User: How can a nanobody grip a site where greasy side chains lie among charged and polar ones? My target is an ester cyclase from Actinomycetes, possibly a single domain of it.

Target: MKQPNGVAQIGEFRRAVPDYDVVHEDFVVGEDRVAVRNTVSGTHQGAFLGFEPTGRRITMRTLDIHQVRDGRIVATWHLEDYGGLLAQLSAPAGAAVPGAWA

Starting nanobody: QVQLVESGGGLVQAGGSLRLSCAASGSIFSNNLMGWYRQAPGKERELVAAIISGGRANYADSVKGRFTISRDNAKNTVYLQMNSLKPEDTAVYYCNFLRLSTFVPPDERDGYWGKGTPVTVSS

Folding the sequences together gives this model.
């Protein structure tokens, strides 16, 4: 399974936020796929998307659609709310920033 | 590696109940999907119920209102309470473990299966 456009960025994220955690908020099961709504959290400890490490706690909303065959993921389409993350990193520390699920 | 051991199957009369258990061991990660599939002779394996680590569950239409999936994260165990059993529920029931996050390295995205526990519902 390959996701060429996202692979380097996922690796960069893991290095920048090595304590990351993923909470599955919800999921929907279709015929051969699972859609998952997630909150990713961690501490911004490395350079990412043009920001030097800020040391701040961050959250990021993500959506995944996984194609599942015989109990295995054979394809994934994913979307990360990097815009919400950039808004968090650009705002003053402690400021309320929209990024929570509705 | 994740190992899954199912138990609790058996022979039961129509209208009866059974409770299946699936104990998971090995490299267990908190952000996972566990579920029950079943396979009747000559048919494809089908999803019965699934539950994410936070407790939210999903059910096949054929079992809604009759089956309840739950999990005990401290014991890494998932349960399937099967009530109002019908002959159509006769199958081998399999436990499945699957990580769902794209932030998991590719070599950690494998699904895992138990060996199955047979359930026979007599009319």

Model: It has to cover nonpolar surface without leaving buried polar groups unpartnered. The structures here, and every verdict on whether binding rises, falls or holds, come from computation rather than measurement. Numbering runs sequentially along each chain, without an antibody scheme. Replacements are always in the binder.

User: N32 in CDR1 has no steady contact, and L100 in CDR3 grazes target H24, V36, H66 and I73. Does N32K with L100V bind more tightly or more loosely?

Model: Neither; predicted binding is about the same, so the start stays. The pose shifts, K32 forms a salt bridge with target D21, and V100 lies against target H24 and V36. Binder N31 and I52 lose target H24, so gains may offset losses.

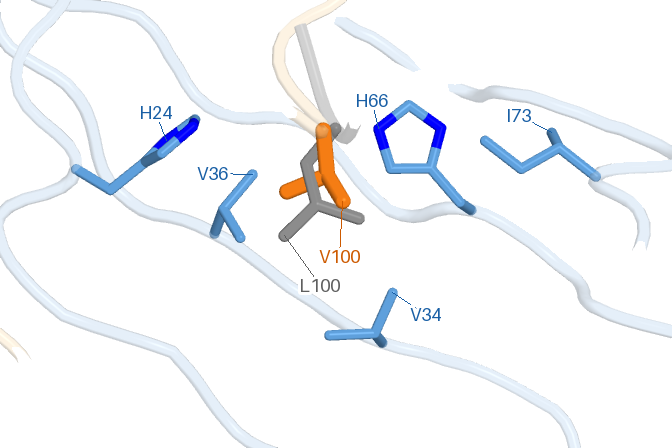
L100V near target H24, V36 and H66, with the old side chain gray, the new one orange and target residues blue. Throughout, dashed lines are the polar contacts of just the one model drawn; a bond that most other predictions lack is treated as absent in the text.

User: T102 in CDR3 brushes target I10, D64, H78 and E80. Does T102D hold on more tightly?

Model: Seemingly not; its predicted grip stays similar. D102 gains a salt bridge with target R14, but binder A50 loses target F27 and binder L47 loses target V29, perhaps cancelling the benefit.

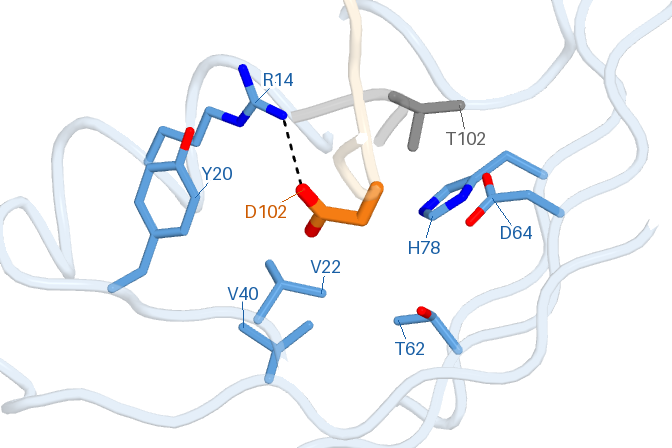
T102D near target R14, D64 and H78.

User: What is your estimate for T102S, at that same lightly touching position?

Model: It preserves binding, by this estimate. S102 hydrogen-bonds to target D64 and rests against target H78, suggesting threonine's methyl is dispensable.

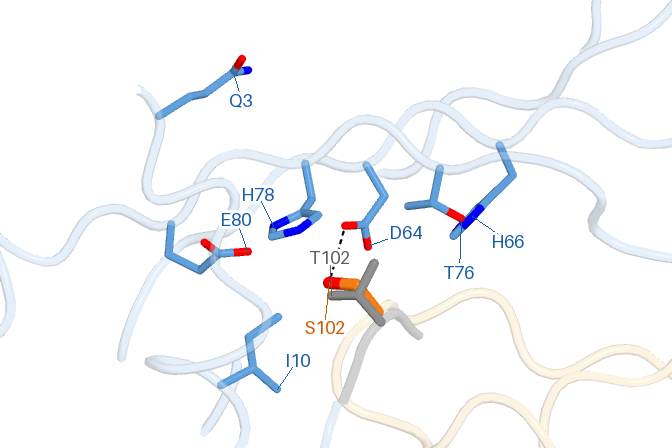
T102S near target D64 and H78.

User: S30 in CDR1 has no steady contact. Would S30I make a stronger or weaker binder?

Model: Neither; it is predicted to be comparable. The pose is uncertain, so no contacts can be assigned to isoleucine.

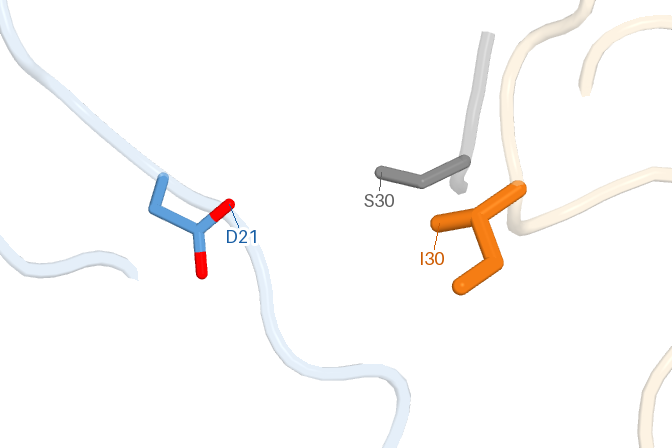
S30I near target D21.

User: Would ordering T102P, again replacing that lightly engaged threonine, give me a better binder?

Model: No, an equivalent one is expected. P102 touches target V22, while binder A50 loses target F27. The position appears not to need a hydroxyl.

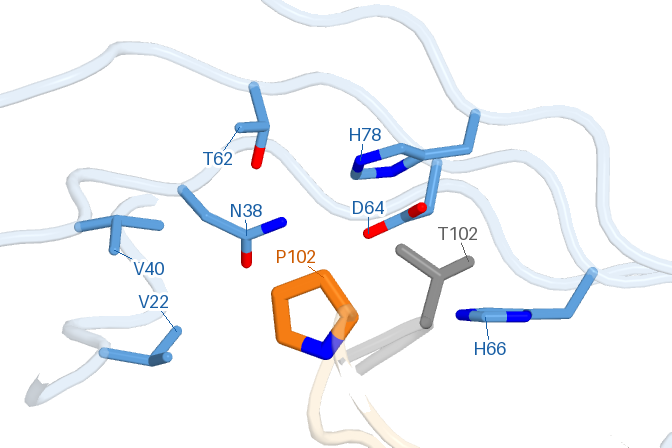
T102P near target V22, D64 and H78.

User: L33 in CDR1 lies against target F27, and R109 in CDR3 has no steady partner. Is L33Q with R109Y tighter or looser?

Model: Neither, in the prediction. With no reliable pose, the two effects cannot be separated.

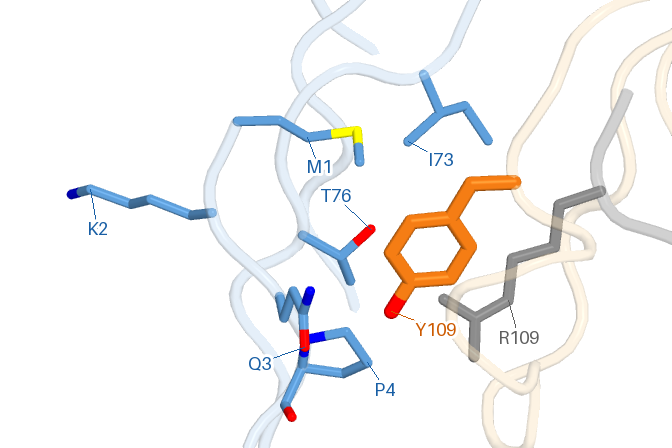
R109Y near target Q3, I73 and T76.

User: G111 in CDR3 skims target G71 and R72. Does G111W hold on more tightly?

Model: Seemingly not; its predicted grip loosens. The pose is uncertain, but tryptophan may crowd the site or disfavor a backbone shape that glycine allows.

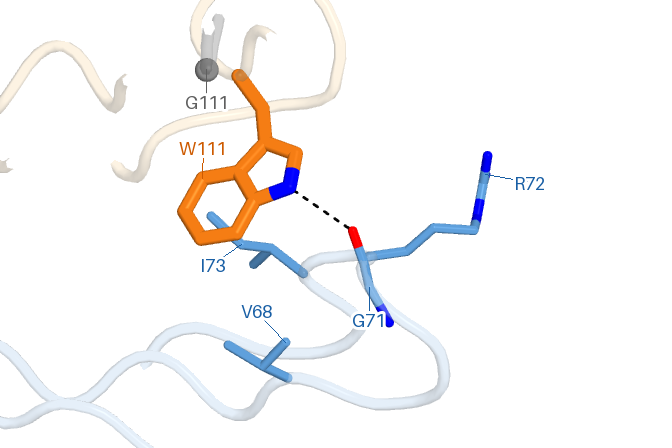
G111W near target G71 and R72.

User: N31 in CDR1 rests against target H24. Does N31A strengthen, weaken or preserve binding?

Model: It strengthens it, by this estimate, and becomes the best design so far. A31 only grazes target V22 and H24, and binder L47 loses target V29, so contacts don't explain the gain. Possibly the amide was costly to strip of water.

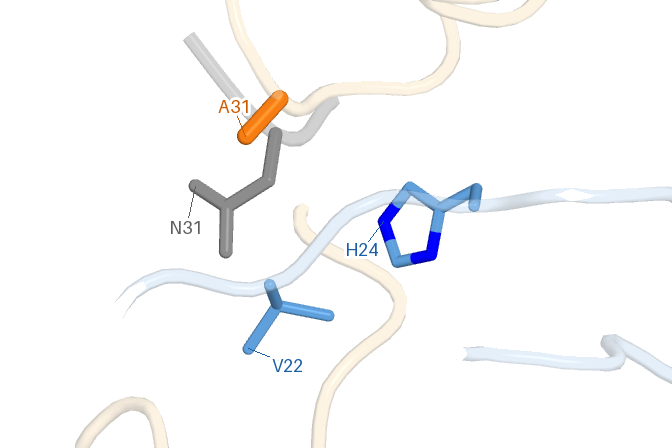
N31A near target V22 and H24.

User: In that design, L98 in CDR3 touches target V68 and I73. Would L98M be stronger or weaker?

Model: Neither; the prediction is comparable, so leucine stays. M98 keeps target V68 and trades target I73 for G71, apparently an even exchange.

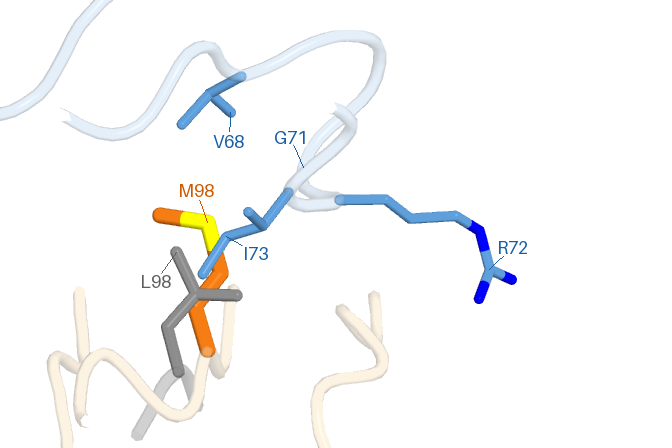
L98M near target V68, G71 and I73.

User: R56 in CDR2 lies against target D26 and F27, forming a salt bridge with the aspartate. Would ordering R56L give me a better binder?

Model: No, a worse one is predicted. No dependable pose emerges, but leucine cannot offer that carboxylate a polar partner, a likely cost.

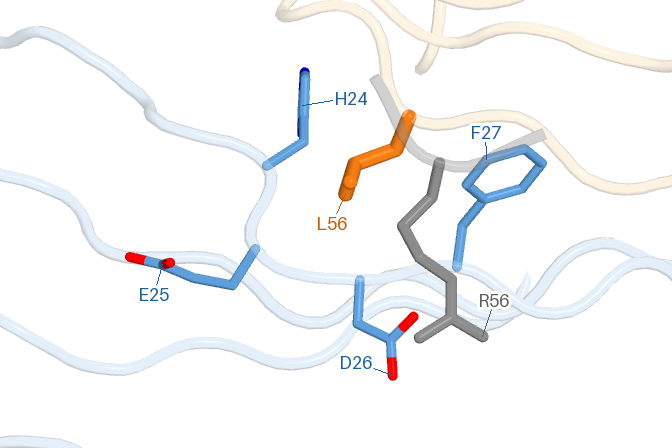
R56L near target D26 and F27.

User: L33 still contacts target F27. Does L33M bind more tightly or more loosely?

Model: More tightly in the model, so it joins N31A in the best design so far. M33 keeps target F27 and adds target V34. Its longer, flexible chain probably reaches further across this nonpolar patch.

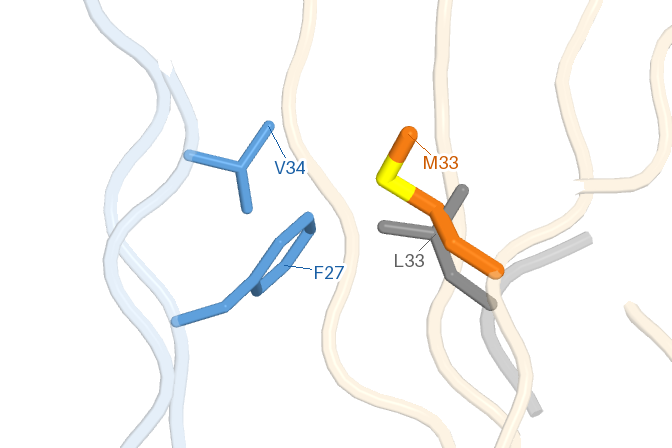
L33M near target F27 and V34.

User: Besides its contacts with target D26 and F27, R56 now hydrogen-bonds to the backbone of target E25. V104 in CDR3 brushes target R14. Does R56S with V104Y hold on more tightly?

Model: Seemingly yes, by prediction, and both are carried forward. S56 hydrogen-bonds to target D26 and still touches target F27, while Y104 settles against target V22. Added aromatic packing may help, though this variant alone cannot divide the credit.

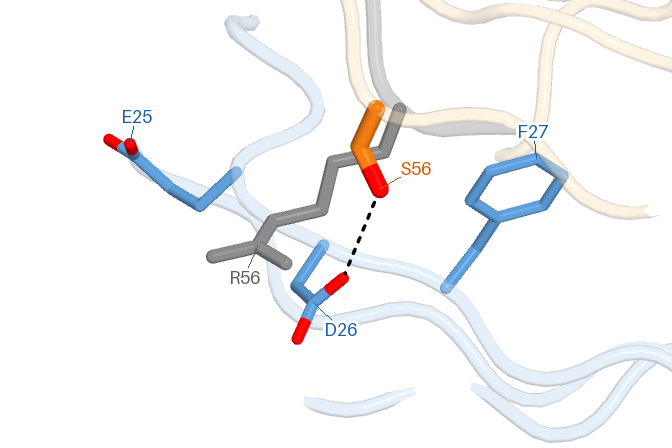
R56S near target E25, D26 and F27.

User: I52 in CDR2 contacts target H24, D26 and F27. L100 now lies against target H24, V34, V36 and H66, with backbone hydrogen bonds to target H24, N38 and H66. What is your estimate for I52T with L100E?

Model: It weakens binding greatly, by this estimate, and the pose is unresolved. Burying a carboxylate beside valines is probably costly, and threonine offers less nonpolar surface than isoleucine. Either or both could be responsible.

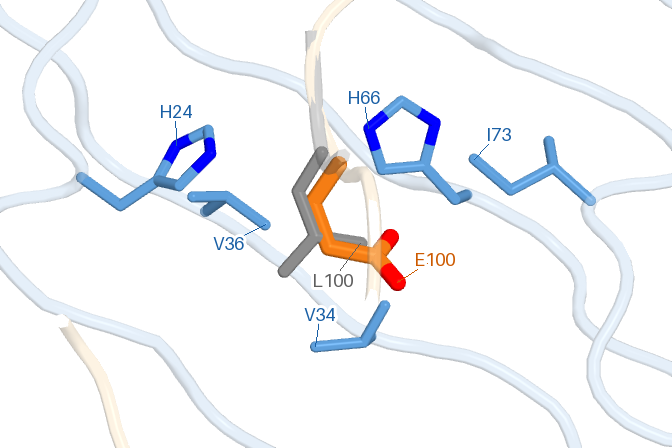
L100E near target H24, V34, V36 and H66.

User: N58 in CDR2 rests on target F27 and V29. Would N58G be stronger or weaker?

Model: Much weaker, in the prediction. G58 hardly reaches either residue, binder L98 loses target V68, and binder L100 loses its backbone bond to target H24. The asparagine may help seat the whole interface.

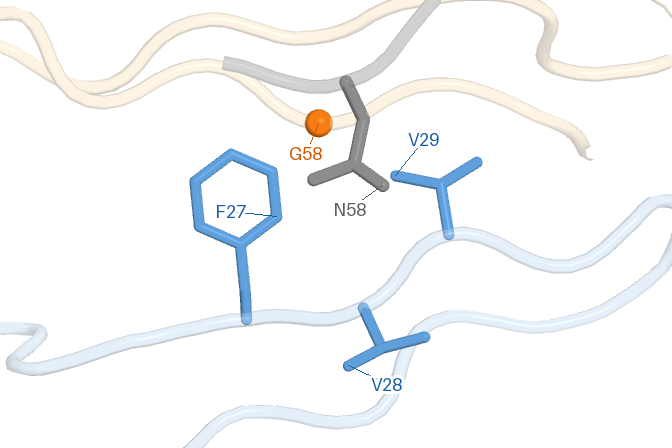
N58G near target F27 and V29.

User: S56 hydrogen-bonds to target D26 and touches target F27. Would ordering S56I give me a better binder?

Model: No, a worse one is expected. I56 touches both but loses the hydrogen bond. As with leucine, the aspartate probably misses its polar partner.

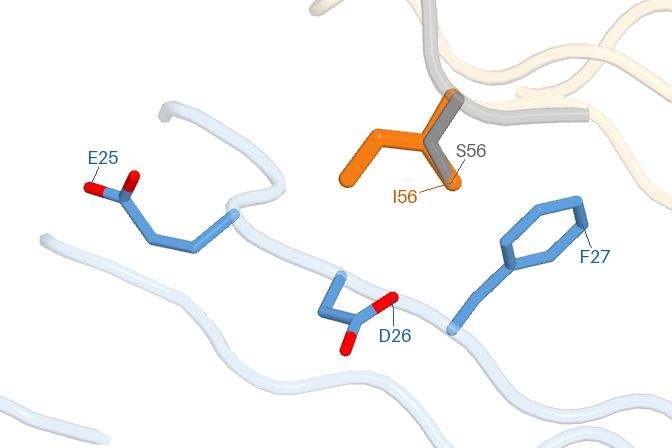
S56I near target D26 and F27.

User: Y112 in CDR3 only skims target R72. Does Y112L bind more tightly or more loosely?

Model: Far more loosely, as modelled. L112 has no steady contact, and binder L98 loses target V68 and I73. The tyrosine's slight contact cannot explain so large a drop; it may instead support the loop's shape.

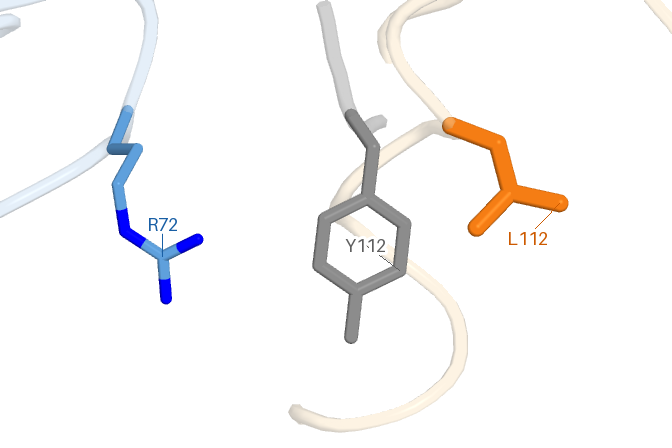
Y112L near target R72.

User: Does S56R, replacing the serine bonded to target D26, hold on more tightly?

Model: Seemingly not; its predicted grip stays similar, so serine stays. R56 restores the salt bridge with target D26. Since either residue serves with Y104 present, V104Y probably supplied the earlier pair's gain.

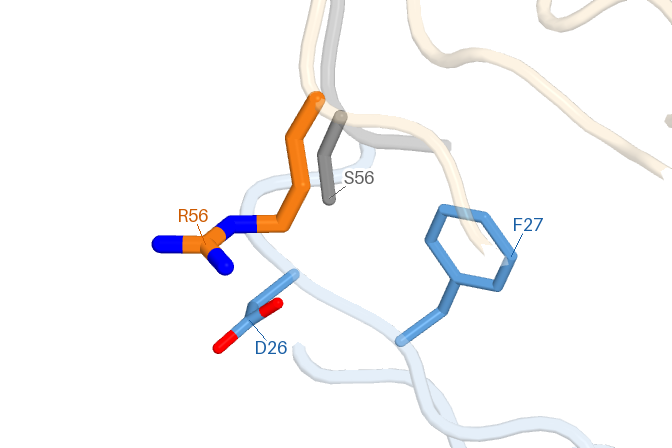
S56R near target D26 and F27.

User: A50 in CDR2 touches target F27, and L100 retains its contacts with target H24, V34, V36, N38 and H66. What is your estimate for A50I with L100Q?

Model: It weakens binding sharply, by this estimate, with no trustworthy pose. Isoleucine may crowd target F27, and glutamine may suit the valines poorly. Both variants with a polar residue at 100 suffer, but neither isolates it.

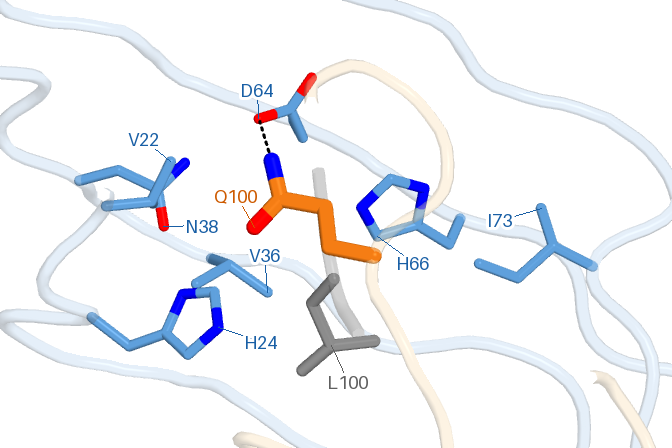
L100Q near target H24, V36 and H66.

User: T102 now lies against target T76 and H78, and its backbone hydrogen-bonds to target R14. Would T102G be stronger or weaker?

Model: Weaker, by prediction. G102 makes a backbone bond to target D64 instead, and binder F103 loses target Y20. Aspartate, serine and proline were tolerated in the starting design, so glycine may leave the loop too flexible or too bare.

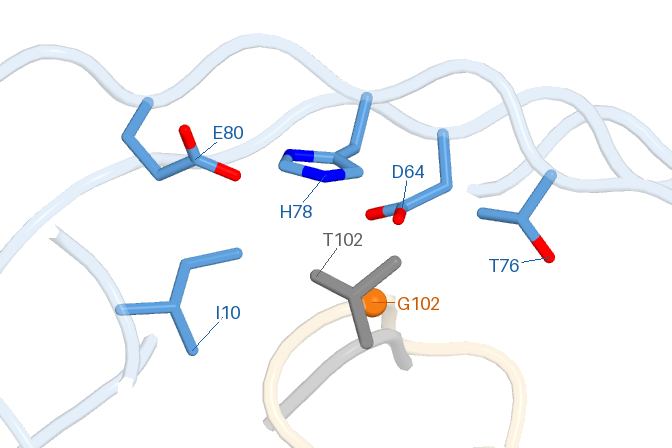
T102G near target D64, T76 and H78.

User: Which design is best overall, and what does this target want?

Model: The best carries N31A, L33M, R56S and V104Y. It is predicted to bind far better than the start, with a confidently modelled interface.

Final nanobody: QVQLVESGGGLVQAGGSLRLSCAASGSIFSANMMGWYRQAPGKERELVAAIISGGSANYADSVKGRFTISRDNAKNTVYLQMNSLKPEDTAVYYCNFLRLSTFYPPDERDGYWGKGTPVTVSS

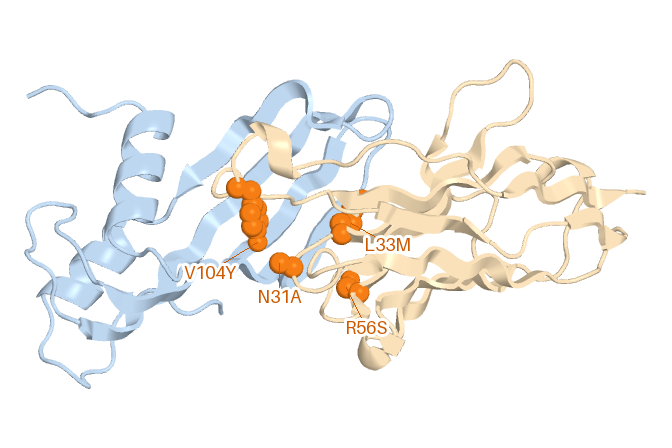
The final complex, with the target pale blue, the binder pale orange and side chains that differ from the start as orange spheres.

The predictions favor covering target F27 with binder M33, A50, I52 and N58, and giving target D26 a polar partner, serine or arginine, at binder position 56. Alanine is preferred to asparagine at 31.

In CDR3, they favor leucine or methionine at 98 beside target V68, probably a nonpolar residue at 100 against target H24 and V36, and tyrosine at 104 by target V22. Binder F103 nestles among target I10, F13, Y20, V40 and M60, and binder R45 and D110 form salt bridges with target D70 and R72 respectively, though none of the three is varied.

The predictions argue against leucine or isoleucine at 56, glycine at 58 or 102, tryptophan at 111, leucine in place of Y112 and, less certainly, polar side chains at 100.